# Fitting a nanobody to a charged helical surface

How can a binder cover a surface crowded with glutamates and arginines? Charged groups pay a price for leaving water, so they need polar partners, while the carbon stretches between them offer room for nonpolar packing. This is the problem posed by a mostly helical site on nucleoside 2-deoxyribosyltransferase from the Parcubacteria group.

Target sequence: MTYDYFVASRFRNKDFILPFVKQLREKGKTVYCFLETEPSQQYVGGLDADAEESMKQFEAITDYRNDPRVREIFETDMTALHASDTLVLLLPAGRSSHVEAGVAYGLDKKLVLVGEQKETESLYLIFNEVYNTADEFFNSI

Starting nanobody: QVQLQESGGGLVQAGGSLRLSCAVSGITISDVSMYWYRQAPGKQRELVAIITKDGIASYADSAKGRFTISRDNTKNTVYLQMDNLKPEDTAVYYCNALLDGERYWGQGTQVTVSS

A model of the two together, with the target as the first chain:
Amino acid sequence: MTYDYFVASRFRNKDFILPFVKQLREKGKTVYCFLETEPSQQYVGGLDADAEESMKQFEAITDYRNDPRVREIFETDMTALHASDTLVLLLPAGRSSHVEAGVAYGLDKKLVLVGEQKETESLYLIFNEVYNTADEFFNSI
Amino acid sequence: QVQLQESGGGLVQAGGSLRLSCAVSGITISDVSMYWYRQAPGKQRELVAIITKDGIASYADSAKGRFTISRDNTKNTVYLQMDNLKPEDTAVYYCNALLDGERYWGQGTQVTVSS
Repeated sequence: MTYDYFVASRFRNKDFILPFVKQLREKGKTVYCFLETEPSQQYVGGLDADAEESMKQFEAITDYRNDPRVREIFETDMTALHASDTLVLLLPAGRSSHVEAGVAYGLDKKLVLVGEQKETESLYLIFNEVYNTADEFFNSI
Repeated sequence: QVQLQESGGGLVQAGGSLRLSCAVSGITISDVSMYWYRQAPGKQRELVAIITKDGIASYADSAKGRFTISRDNTKNTVYLQMDNLKPEDTAVYYCNALLDGERYWGQGTQVTVSS
């Protein structure tokens, strides 16, 4: 597998995502992070953009099924997910990251949830391990 | 181990046509998505066209109706047919393979469209 961890979350959560990814790498893990990819940098604003404005621009794409930018992001994320051992969902997370978790479950990958779960969701039973905080997760590995 | 080699670039008059080829080794092109990008001097590299492993093609707005991506799986080769070329199409054209979230690039082929 190319990656030990596939980190799934939402673009607006990047202030939590980036330190989390850094800490995984400091422990010697290989990590895929959607914020760091060339398509994310080019089309969604990446690491340097205002998260809210960048997401509004992306969400305004109307003919997304025929948009090559959307296709490029999709292919990049999906091929990396297939090449990953464990998916980690960092709450708060959005629709796309929950779809990625469902795909990981269907691929028989290990799934980890990190963050406070505010409401009961039956499909969260796909997660093999659940941690309320990043510190609890890192203490376990 | 993965190698991509573009060819077919050159100088062409506006309104003309070129066919780019990308010979691939080290991966089977029917197993991955294949891409054409271009980069004009002083500009960011931009996506031109995609062909998915299932054969679905998608195009940037600047290429729609004029460019056609295709492949020959028996030759492990990807093509970009470029018609009705414009001076704005002048760029280095790169083919690219996406494997496991990583991109493998060729060396590029220069396309120059004179008015």

All structures and binding changes here are computed predictions, not experimental observations. Residues are numbered sequentially along each chain, without an antibody numbering scheme. Each round edits the nanobody and is compared with the running best, initially the starting design.

## Round 1

What does S58E/L98M do?

Result: It is predicted to impair binding. The binder's Ser58, in CDR2, hydrogen-bonds to the backbone of target Asn66, while its Leu98, in CDR3, rests on target Glu75, Thr76 and Thr79. The variant has no reliable pose, and the two effects cannot be separated.

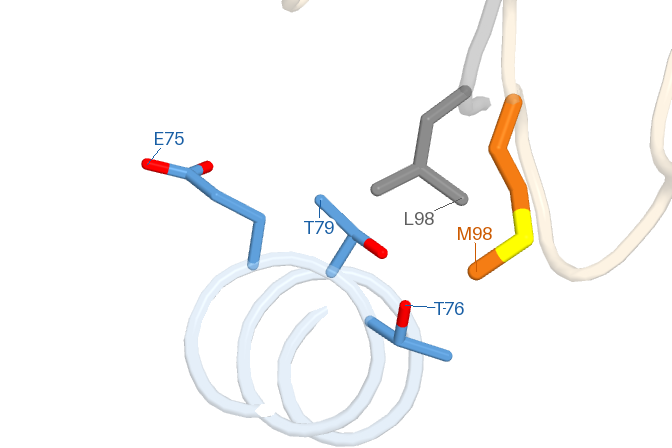
L98M overlaid on the earlier pose near Glu75, Thr76 and Thr79, with the old side chain gray, the new orange and target residues blue. In every panel, a dashed line is a polar contact in that particular model; the text counts only contacts that most of the models share.

## Round 2

How does D100Y fare?

Result: The modelled interaction gets weaker. Asp100 in CDR3 hydrogen-bonds to target Thr2 and touches Ala83. Tyrosine yields no dependable placement; a bulky, neutral ring may be a poor substitute for a carboxylate here.

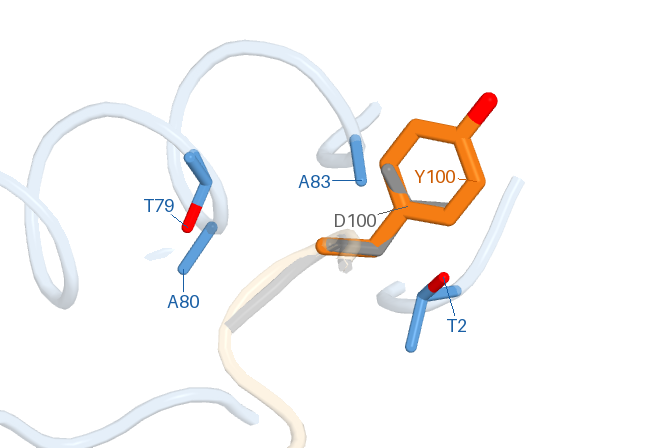
D100Y near target Thr2 and Ala83.

## Round 3

What follows from I50M/D100E/R103H?

Result: Predicted binding is essentially unchanged, so the starting design stays. In CDR2, Met50 keeps isoleucine's contact with target Arg71 but loses Pro68 and Glu72. The longer Glu100 hydrogen-bonds to target Met1 and Tyr3 instead of Thr2. In CDR3, His103 gives up arginine's salt bridge to target Glu72 while still bonding to Thr76. Gains and losses may cancel.

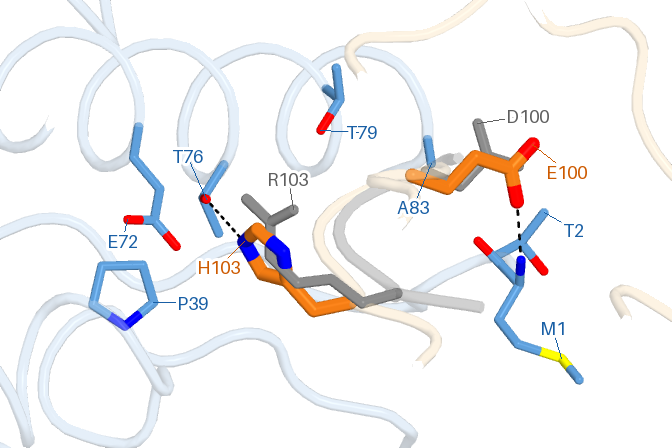
D100E and R103H near target Met1, Glu72 and Thr76.

## Round 4

And I50M/S58Y/D100E?

Result: This is predicted to improve binding and becomes the running best. Met50 and Glu100 behave as in round 3. Tyr58 trades serine's backbone bond for packing against target Asn66, Pro68 and Arg71, plus a hydrogen bond to Arg71. A ring suits proline and arginine surfaces and plausibly helps, but this design also differs from round 3 in keeping Arg103.

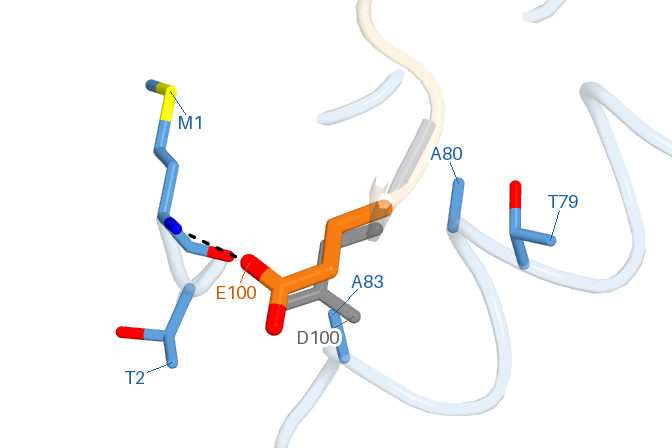
D100E near target Met1, Thr2 and Ala83.

## Round 5

What happens with Y58N/E100K/R103Q?

Result: The modelled interaction gets much weaker, with no trustworthy pose. The edits remove the binder's Tyr58 ring, reverse the charge at 100 and eliminate Arg103's salt bridges, now to target Glu38 and Glu72. Any could matter.

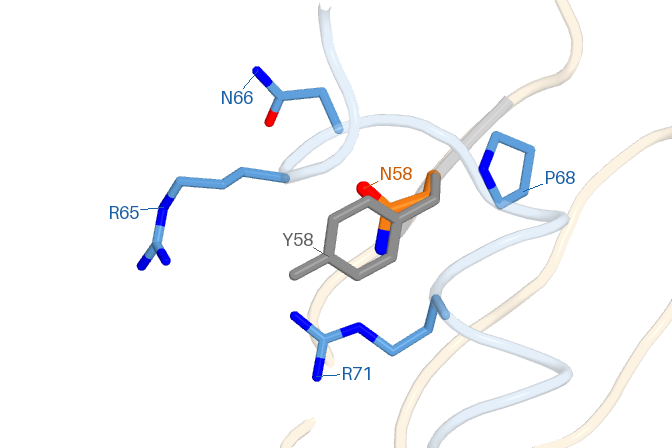
Y58N overlaid on the earlier pose near target Asn66, Pro68 and Arg71.

## Round 6

What about Y58R alone?

Result: It is predicted to impair binding severely, and no clear pose emerges. The ring that covered target Pro68 is gone, and a positive charge beside target Arg71 may add repulsion.

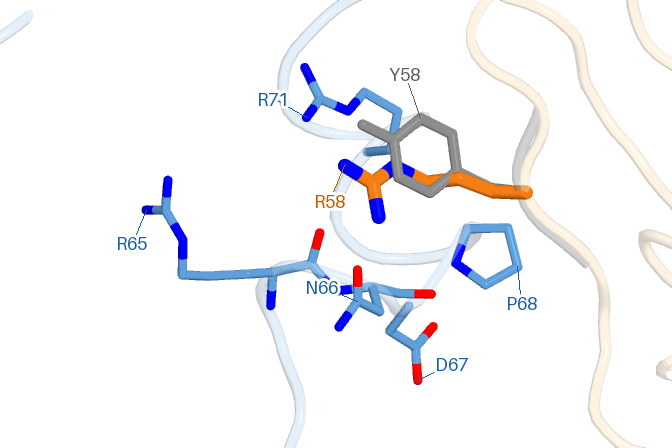
Y58R overlaid on the earlier pose near target Arg65, Pro68 and Arg71.

## Round 7

How does Y35L change things?

Result: The modelled interaction gets stronger, and the edit is kept. In CDR1, Leu35 still packs against target Glu72 but lacks tyrosine's hydrogen bond to Glu75; the binder's Ser33 loses its bond to Glu75 too. However, binder Leu47 and Met50 regain contact with Glu72, and Met50 reaches Glu75. The smaller side chain may let its neighbours settle closer.

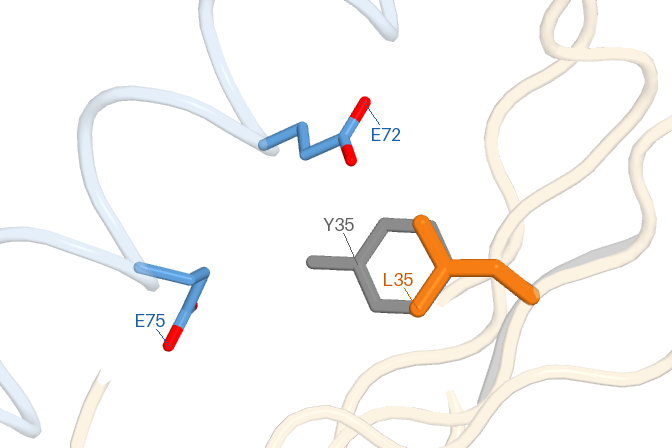
Y35L beside target Glu72 and Glu75.

## Round 8

Where does L98R/R103Q lead?

Result: To a much weaker modelled interaction, without a credible pose. Binder position 98 swaps nonpolar packing against target Glu75, Thr76 and Thr79 for a long, charged chain. Position 103 loses the arginine that spanned target Pro39, Glu72 and Thr76. Neither edit is isolated.

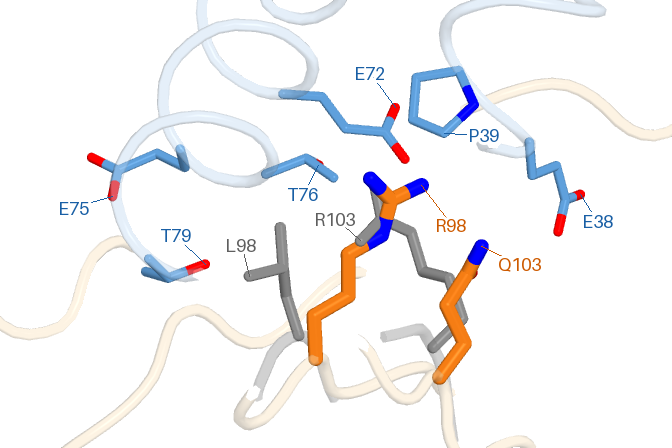
L98R and R103Q overlaid on the earlier pose near target Glu72, Glu75 and Thr76.

## Round 9

What is the effect of E102D?

Result: It is predicted to impair binding. Glu102 in CDR3 hydrogen-bonds to target Tyr3, whereas aspartate only grazes Met1 and Tyr3. With the charge unchanged, the shorter reach is the likely cause.

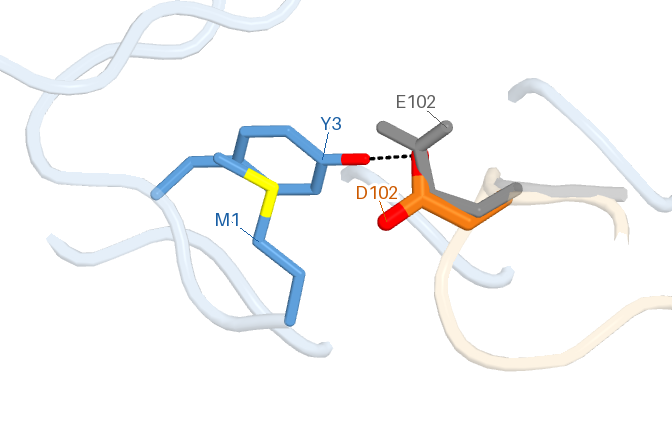
E102D near target Met1 and Tyr3.

## Round 10

How about L35N/G101E/E102Y?

Result: The modelled interaction weakens sharply, and the binder cannot be placed with confidence. Its nonpolar Leu35 against target Glu72 turns polar, and the carboxylate bonding to target Tyr3 disappears. Gly101 in CDR3, whose backbone bonds to target Thr79, acquires a side chain. Their separate contributions are unknown.

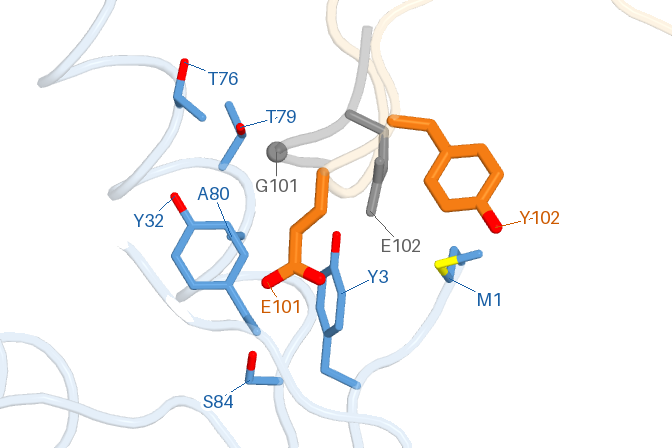
G101E and E102Y overlaid on the earlier pose near target Tyr3 and Thr79.

## Round 11

What comes of Y59V/E100D/R103H?

Result: The combination is predicted to impair binding greatly and gives no reliable pose. Tyr59 in CDR2 only brushes target Pro68, and the binder's Asp100 and His103 have each appeared in well-defined complexes. The contacts do not explain a drop this large.

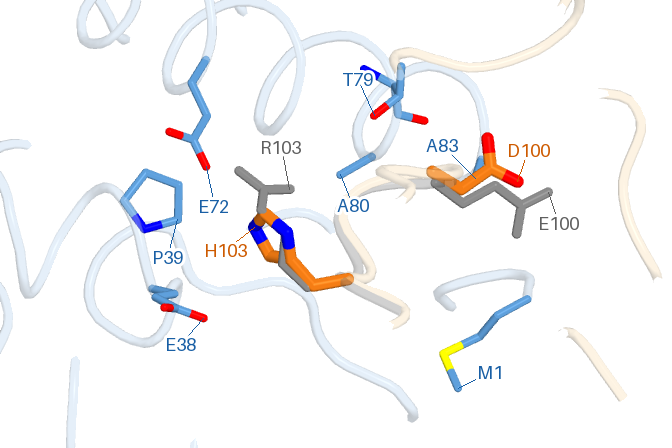
E100D and R103H overlaid on the earlier pose near target Met1, Glu72 and Ala83.

## Round 12

What does R103N do by itself?

Result: The modelled interaction gets far weaker, leaving the pose uncertain. The binder's Arg103 packs against target Pro39 and Glu72, forms a salt bridge with Glu72 and hydrogen-bonds to Thr76. A small amide probably cannot cover that spread.

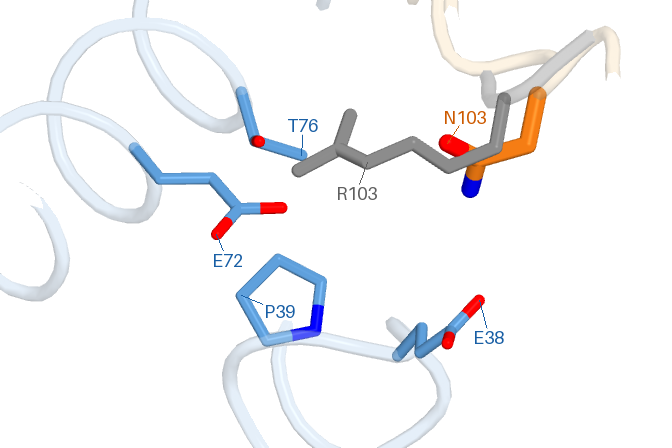
R103N overlaid on the earlier pose near target Pro39, Glu72 and Thr76.

## Round 13

How does Y58L/Y59H compare?

Result: It is predicted to impair binding substantially. The binder's Leu58 still packs against target Asn66, Pro68 and Arg71 but cannot hydrogen-bond to Arg71, while His59 remains peripheral. Elsewhere, binder Ser33 regains target Glu75 and binder Leu98 loses target Thr79. Packing alone may be insufficient at 58, though both edits could contribute.

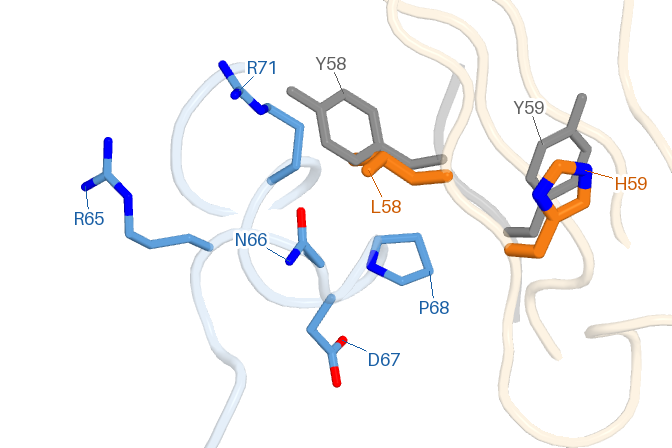
Y58L and Y59H near target Asn66, Pro68 and Arg71.

## Round 14

And Y59L on its own?

Result: The modelled interaction is about as strong as before, and the edit is not kept. Like tyrosine, the binder's Leu59 merely skims target Pro68, now Asn66 as well, so this side chain seems to contribute little.

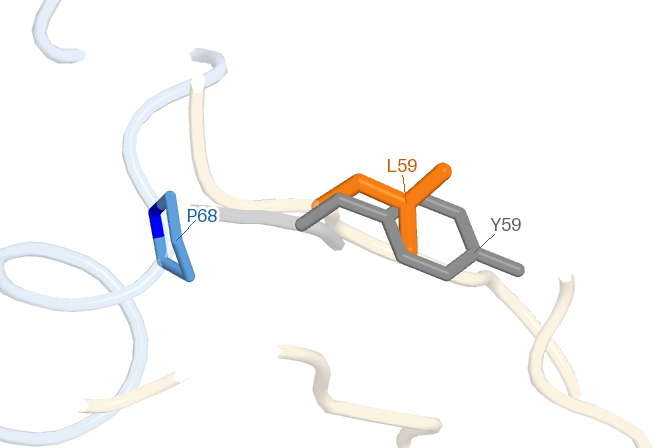
Y59L near target Pro68.

## Round 15

What happens with L98I/R103H?

Result: The pair is predicted to improve binding and becomes the running best. The binder's Ile98 holds target Glu75 and Thr76 but releases Thr79. Its His103 retains the packing against target Pro39 and Glu72 and the bond to Thr76, without the salt bridge. Less flexible side chains may be cheaper to fix in place, but the contacts show no obvious gain, and neither edit can take sole credit.

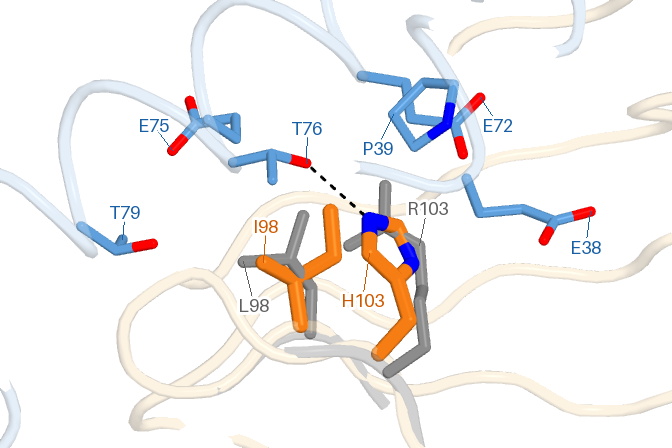
R103H and L98I near target Pro39, Glu72, Glu75 and Thr76.

## Round 16

What does G101N bring?

Result: A much weaker modelled interaction, with no convincing pose. The binder's Gly101 bonds to target Thr79 through its backbone. Any side chain may crowd that approach or disturb the loop's shape.

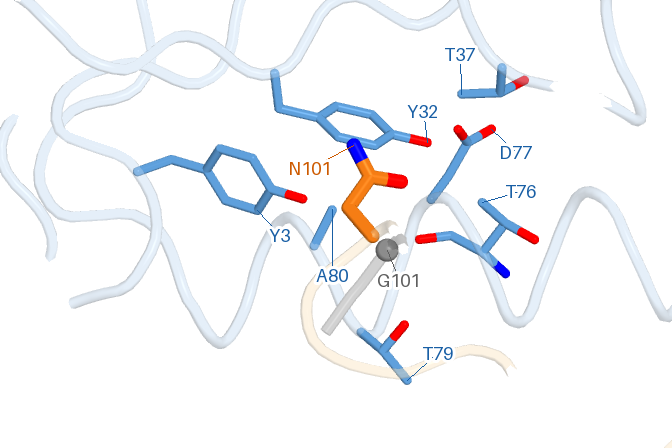
G101N overlaid on the earlier pose near target Thr76, Thr79 and Ala80.

## What does this target want from a binder?

The best design comes from round 15 and carries Y35L/I50M/S58Y/L98I/D100E/R103H. It has a confidently modelled interface and is predicted to bind far better than the start.

Final sequence: QVQLQESGGGLVQAGGSLRLSCAVSGITISDVSMLWYRQAPGKQRELVAMITKDGIAYYADSAKGRFTISRDNTKNTVYLQMDNLKPEDTAVYYCNAILEGEHYWGQGTQVTVSS

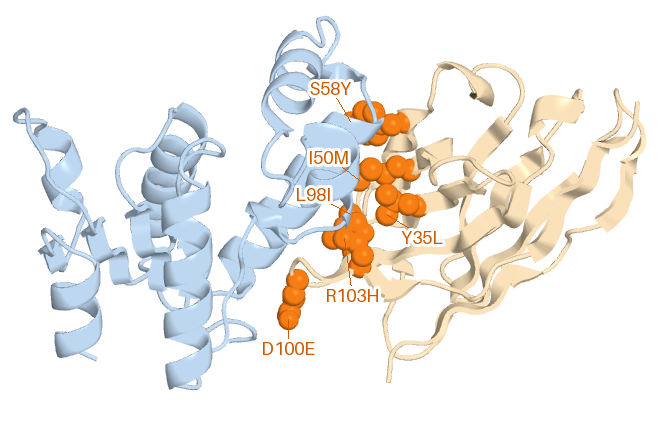
The final complex, with the target pale blue, the binder pale orange and side chains that differ from the start as orange spheres.

The predictions favor nonpolar side chains at binder positions 35, 50 and 98, lying against the target's Arg71–Thr76 stretch, with leucine preferred to tyrosine at 35. At 58 they favor tyrosine, which both covers target Pro68 and hydrogen-bonds to Arg71. The binder's unedited Tyr37 and Arg45 add hydrogen bonds to target Glu72 and Gln42.

In CDR3, they favor glutamates at 100 and 102 to reach the target's N-terminus, with clearer evidence for 102, and glycine at 101. Position 103 suits histidine or arginine, which can pack against target Glu72 and bond to Thr76; a salt bridge appears optional.

The predictions argue against arginine at binder position 58, tyrosine at 100, aspartate at 102, and asparagine at 101 or 103.